Researcher: The target is a DNA-binding protein from Paenibacillus, or possibly one domain of it: MSTELDTYTEENQVNNSTYIDEMVKALEAYPPLLDVKHIMEILMVGENVAYQEMKSGKFPVMKVGKLMRVAKPFFAKYIIESSCGTE

The starting minibinder is: SAWLMRFYNIENEVEPDEVGEALLELGEVIIVIAESLGDVSRATRLVRQARRVVDKYRREGDKEEALRLIRRIIREQ

Backbone model:
Amino acid sequence: MSTELDTYTEENQVNNSTYIDEMVKALEAYPPLLDVKHIMEILMVGENVAYQEMKSGKFPVMKVGKLMRVAKPFFAKYIIESSCGTE
Amino acid sequence: SAWLMRFYNIENEVEPDEVGEALLELGEVIIVIAESLGDVSRATRLVRQARRVVDKYRREGDKEEALRLIRRIIREQ
Repeated sequence: MSTELDTYTEENQVNNSTYIDEMVKALEAYPPLLDVKHIMEILMVGENVAYQEMKSGKFPVMKVGKLMRVAKPFFAKYIIESSCGTE
Repeated sequence: SAWLMRFYNIENEVEPDEVGEALLELGEVIIVIAESLGDVSRATRLVRQARRVVDKYRREGDKEEALRLIRRIIREQ
């Protein structure tokens, strides 16, 4: 294992935490638990696409019967990882 | 966030009724306590309280008692 890998891992963890906090702040207008309408607005997609995202397993989703919710920190993490990592 | 996944599990065990909605409100309070106030210990303790309420509700079926307990927990924060 190279020194570069070890350094990258530490810096990446710190940077992701900082970016996640900034994303949560940018989403301050939204409640702590997001529903499909919030996902539509944040991702700028239609209802069908938003449902597909929430069913995709890309982030943890809380299901209450037929309703779906995602905690804002989990969604913020997903957004950061999708934006800063690979497509 | 082990405590948040535990709360997810608790919520998933309840039917989509008034108790489920009250638990969502409590979940929002818990998230604020952990994320905005940084008090993960308190958030974890609240998740345990929610677990006890849901276990009692599932066992006894007393919706009004469950609602009263959840609302009291929220109010005490």

Modeller: All the structures and effects discussed here are computed, with each design judged at its predicted interface, and none is measured.

Researcher: With the starting design as the baseline, the first mutant is E21D, in the binder's second helix. What does that glutamate touch, and what happens when it is shortened?

Modeller: The baseline has no reliable placement on the target, so E21 has no known partner. The edit is expected to hurt. Aspartate keeps the charge with less reach, but the mutant's placement is also uncertain, so contacts cannot explain the loss.

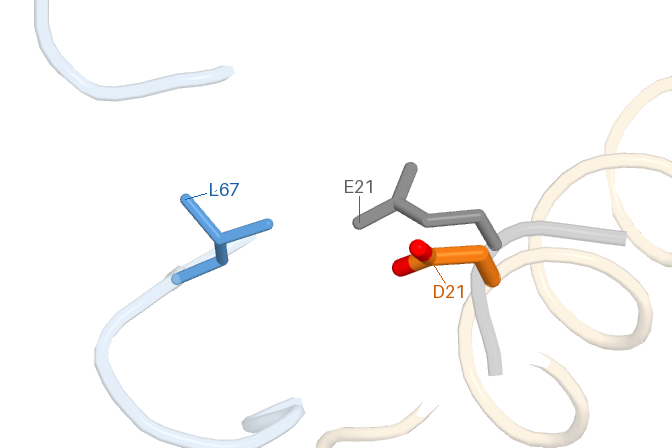
E21D near the target's L67, with the old side chain in gray, the new one in orange and target residues in blue. In every panel, a dashed line is a polar contact in that particular model; the text follows the consensus of the predictions, so the two can differ.

Researcher: What about M5I in the binder's first helix, together with E28V and I31L in the second?

Modeller: None of the old residues has a contact we can trust. Together the edits are expected to hurt, and the binder still finds no definite site. Isoleucine and valine branch close to the backbone, which may suit a helix less well, but no single edit can be blamed.

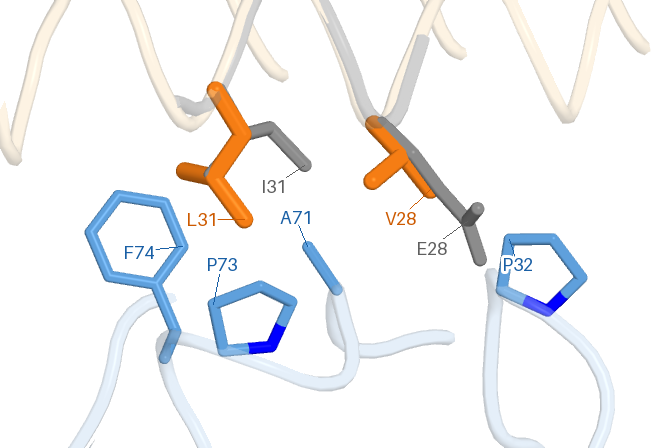
I31L and E28V with the target's P32, A71, P73 and F74, the old binder overlaid on the new pose.

Researcher: We stay with the starting design, then. Y8V replaces a tyrosine in its first helix.

Modeller: What Y8 touches is unresolved. Valine is expected to hurt, and brings no dependable contacts. It offers much less surface than an aromatic ring, which may be the cost.

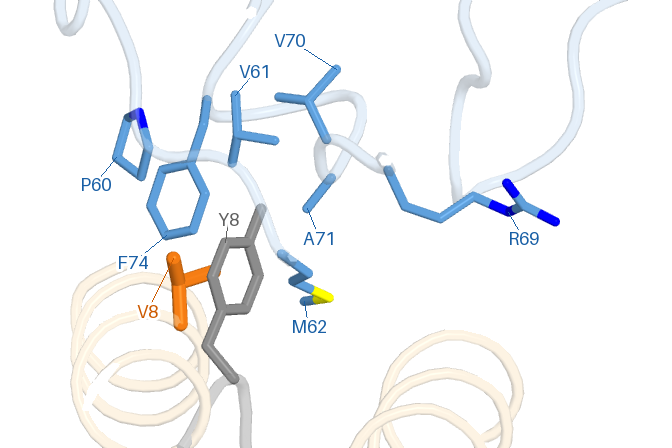
Y8V among target residues including P60, V61, M62 and F74.

Researcher: And I31K, in the second helix?

Modeller: The binder's I31 has no established partner, and we expect lysine to hurt. The binding position stays unclear, though a charge would be costly if this side chain needs to be buried.

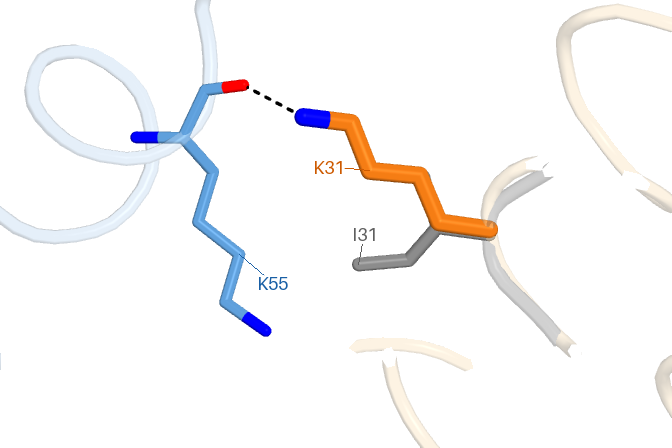
I31K and the target's K55, with the old binder superimposed on the new pose.

Researcher: Suppose the binder takes L4R and E11S in the first helix and E28T in the second.

Modeller: I can't assign contacts to the original residues. This combination is expected to hurt. It swaps a hydrophobic side chain for a charged one and two acids for small polar ones, but with the complex still uncertain, the cause is open.

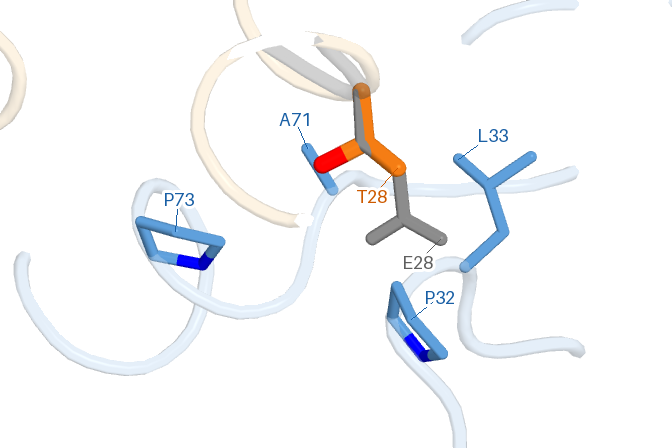
E28T with the target's P32, L33, A71 and P73, the old binder overlaid on the new pose.

Researcher: How does M5V do by itself?

Modeller: Again, the binder's M5 has no known partner. The expectation is that valine hurts. No credible interface appears; valine's shorter reach or weaker preference for helices might be responsible.

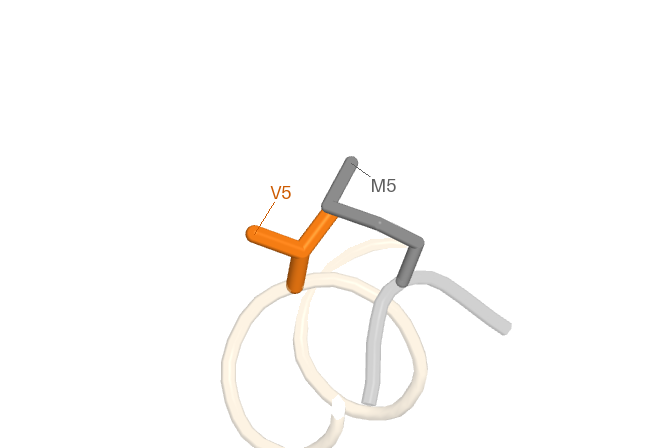
M5V, with the old binder superimposed on the new pose and no target residue near enough to draw.

Researcher: E11N changes a first-helix acid to an amide. What follows?

Modeller: E11 has no trustworthy contacts, and the edit is expected to make little difference. The binder remains unplaced, so removing this charge does not seem enough to anchor it. We keep the starting design.

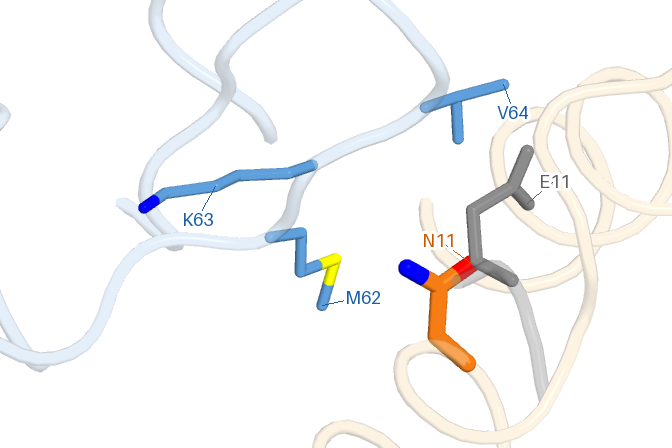
E11N beside the target's M62, K63 and V64.

Researcher: Back at binder position 8, what about Y8R?

Modeller: The tyrosine's partners are still unknown. Arginine is expected to hurt, and gives no convincing complex. Since both a small hydrophobic residue and a long charged one fall short, the aromatic ring may matter.

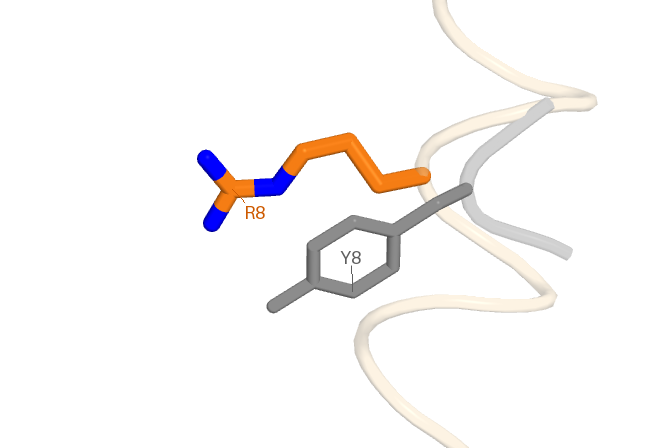
Y8R, with the old binder overlaid on the new pose and no target residue within drawing range.

Researcher: E28G removes a side chain from the second helix altogether.

Modeller: I can't say what the binder's E28 touches, but losing it is expected to hurt. The mutant has no clear interface to explain that. Glycine does tend to loosen helices, which is one possibility.

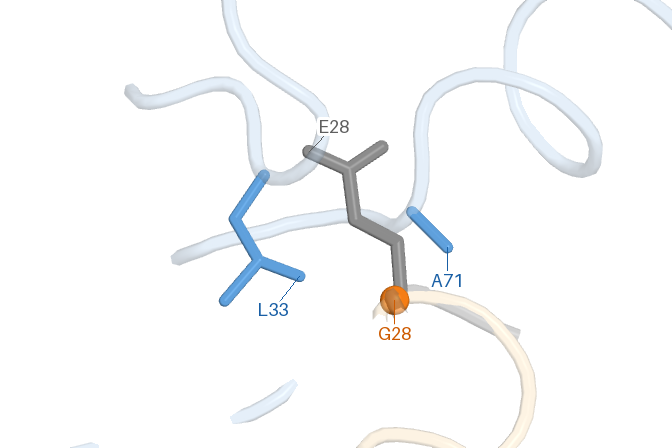
E28G with the target's L33 and A71, the old binder superimposed on the new pose.

Researcher: Take S1Y at the binder's N-terminus, with I31V and E35Q in the second helix.

Modeller: The residues being replaced have no defined partners. We expect the set to hurt. It adds a terminal ring, trims a hydrophobic side chain and removes a charge, and without a settled binding position those effects can't be separated.

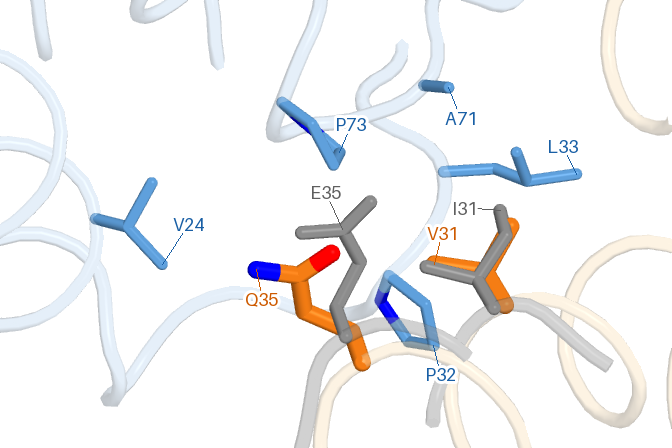
I31V and E35Q near the target's V24, P32, L33, A71 and P73.

Researcher: What does P16L do, in the loop between the binder's first two helices?

Modeller: No contact can be assigned to P16. Leucine there is expected to hurt, leaving the placement in doubt. Proline restricts the backbone, so it may help to shape that turn.

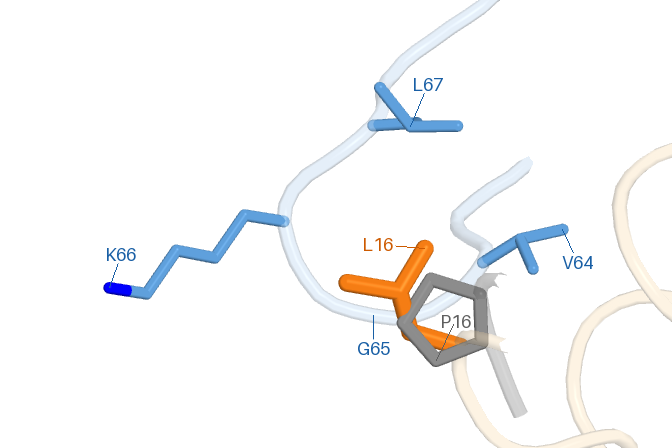
P16L next to the target's V64, G65, K66 and L67.

Researcher: And E11L, making that first-helix position hydrophobic?

Modeller: The glutamate's partners remain undefined, and this edit is expected to hurt. No reliable interface forms. Hydrophobic character at this position alone appears insufficient.

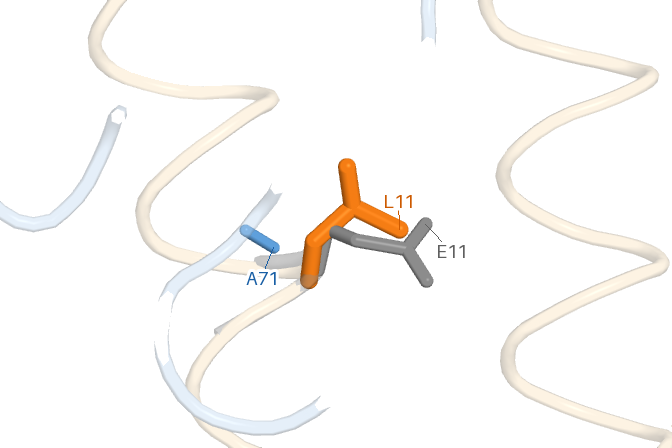
E11L and the target's A71, with the old binder overlaid on the new pose.

Researcher: Still from the starting design, consider Y8W and E11F in the first helix, with G20K in the second.

Modeller: Y8, E11 and G20 have no dependable contacts beforehand. This mutant is expected to help a great deal, and it becomes the baseline. The binder now adopts a definite position. Its W8 rests against the target's P60, M62 and F74, its F11 lies along the target's M62, K63 and V64, and its K20 also meets V64.

The likely reason is that broad rings cover a largely hydrophobic patch around a target strand, while lysine's long carbon chain covers more of V64. Replacing glycine could also steady the helix. The edits arrive together, so none can take the credit alone.

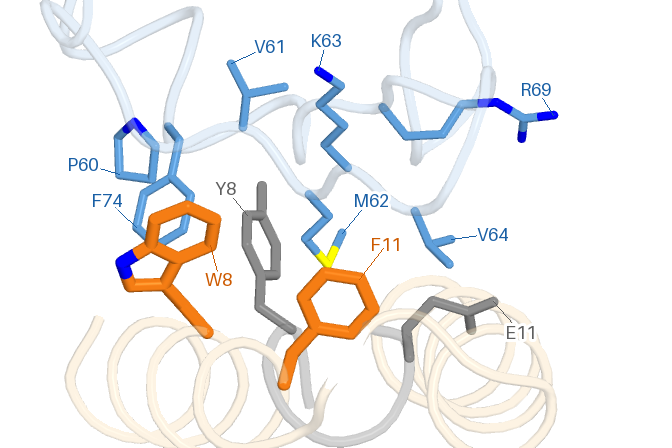
Y8W and E11F with target residues including P60, M62, K63, V64 and F74.

Researcher: On that baseline, what happens with F7V in the first helix?

Modeller: The binder's F7 sits against the target's M62. Valine is expected to hurt badly. The binder no longer has a reliable placement at all, which suggests that the large ring supports the arrangement around M62 in a way valine cannot.

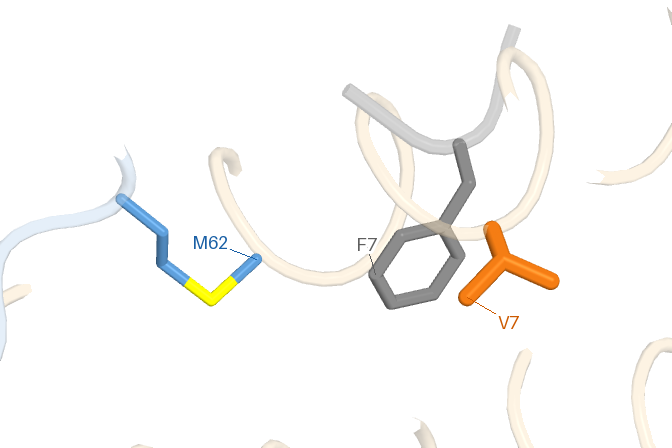
F7V and the target's M62.

Researcher: Y57F takes a hydroxyl off the binder's third helix.

Modeller: Y57 makes no consistent contact with the target. The edit is expected to help, and we carry it forward. F57 doesn't engage the target either, but the binder's D17 now touches the target's V64, while the binder's I31 loses contact with the target's L33. Perhaps the helices settle a little differently; the contacts don't establish why that is better.

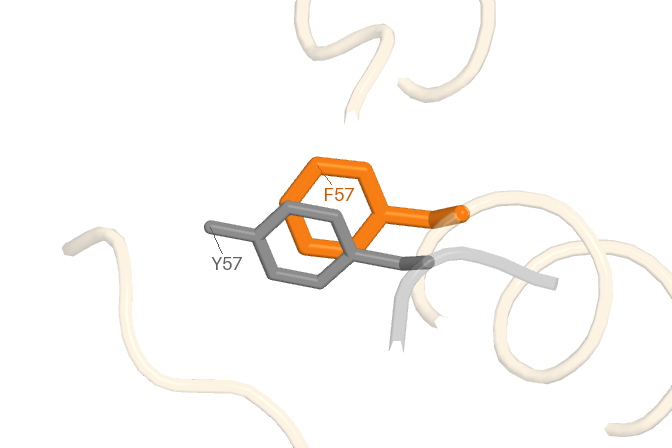
Y57F, with no target residue close enough to be shown.

Researcher: What about G27L, in the second helix?

Modeller: The binder's G27 has no lasting target contact. We expect leucine to help, and it joins the baseline. L27 nestles against the target's L33 and M62, and the binder's K20 gains a hydrogen bond to the backbone of the target's K63. Leucine probably fills space that glycine leaves empty beside those hydrophobic side chains, and it also favors a helix.

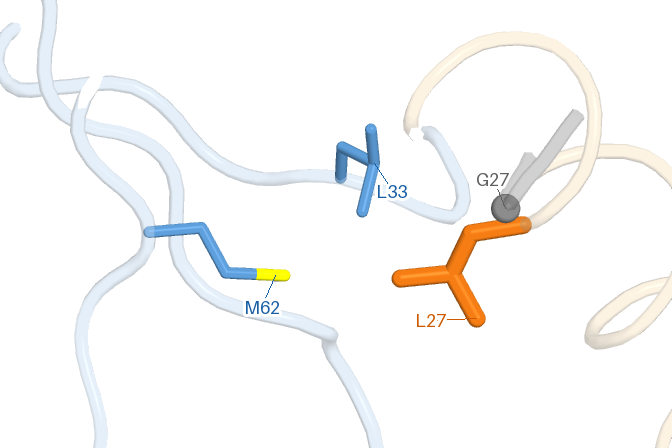
G27L with the target's L33 and M62.

Researcher: Now N9E, A22S and Q49K, in the binder's first, second and third helices respectively.

Modeller: None of the old residues regularly touches the target. The combination is expected to hurt severely, so the baseline stands. The new residues make no regular contact either, yet the binder shifts on the target. Altered charges or helix packing might move the binding face, but the contacts don't identify a culprit.

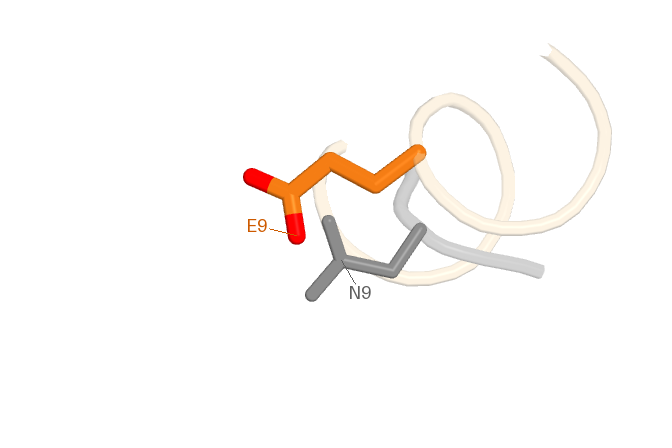
N9E, with the old binder superimposed on the new pose and no target residue near enough to draw.

Researcher: How does L24K fare, in the second helix?

Modeller: The binder's L24 fits against the target's L33 and M62. Lysine is expected to hurt a lot. It only grazes the target's M62 and V64, and the binder's K20 loses its hydrogen bond to the target's K63 backbone. A charged tip probably can't occupy the hydrophobic spot that leucine fills, and the disturbance seems to spread along the helix.

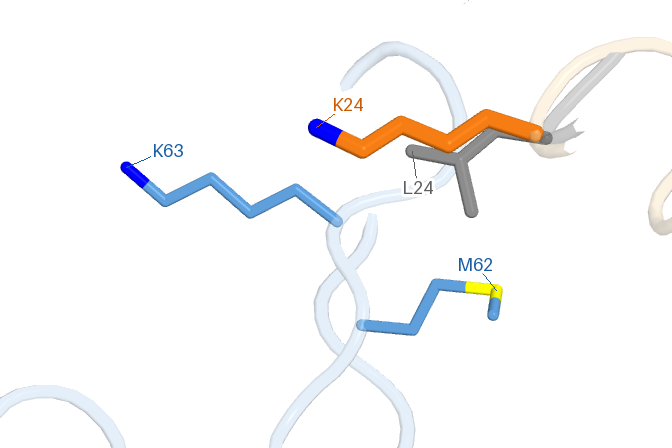
L24K with the target's M62 and K63, the old binder overlaid on the new pose.

Researcher: And L69E, in the binder's fourth helix?

Modeller: L69 has no persistent contact with the target. The edit is expected neither to help nor to hurt appreciably, and it isn't kept. Glutamate also stays out of the interface, which probably explains the tolerance.

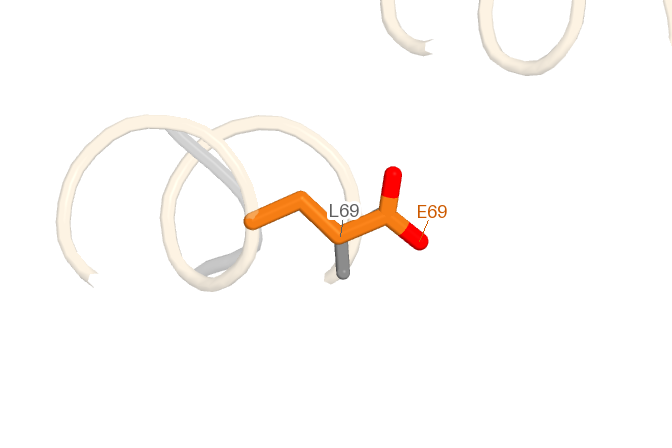
L69E, with no target residue within drawing range.

Researcher: Which design comes out best overall?

Modeller: The one carrying Y8W, E11F, G20K, Y57F and G27L. It has a confidently modelled interface and is predicted to be far better than the start.

Its sequence is: SAWLMRFWNIFNEVEPDEVKEALLELLEVIIVIAESLGDVSRATRLVRQARRVVDKFRREGDKEEALRLIRRIIREQ

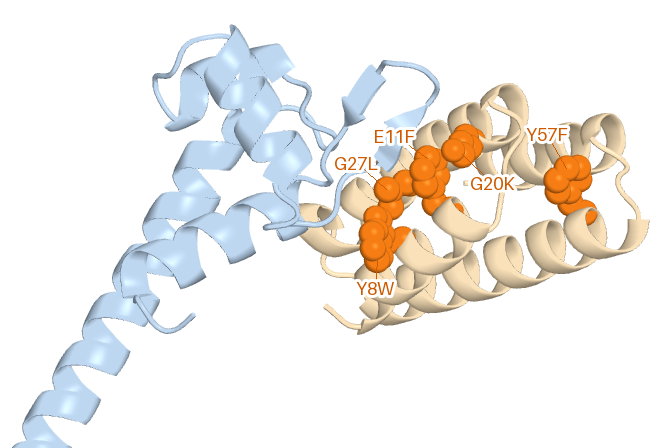
The whole final complex, with the target in pale blue, the binder in pale orange and the side chains that differ from the start as orange spheres.

Researcher: So what does this target want from a binder?

Modeller: The predictions favor broad hydrophobic coverage of the target's M62 and its surroundings, supplied by the binder's first two helices. On the first, that means aromatic rings: W8 over the target's P60, M62 and F74, with a hydrogen bond to its V61 backbone, and F11 along its M62 to V64. The binder's F7 appears to need its bulk too, although it isn't among the final design's direct contacts. On the second helix, leucines at 24 and 27 suit the target's L33 and M62.

Hydrophobic side chains extend the patch. The binder's L4 meets the target's A71, P73 and F74, its M5 meets F74, and its I31 meets the target's P32, A71 and P73.

Polar residues, mostly long ones, complete the interface. The binder's K20 touches the target's V64 and hydrogen-bonds to the K63 backbone, and its E21 forms a salt bridge with the target's R69. The binder's D17, E28 and E35 lie against the target's V64, L33 and P73 respectively.

The predictions argue against lysine at binder position 24, valine at 7 and, judging from the less certain starting design, shrinking residues 5, 8, 21 or 28, putting a positive charge at 8 or 31, or replacing P16 with leucine. They also favor care away from the interface, where edits can help, as Y57F does, or shift the whole binder.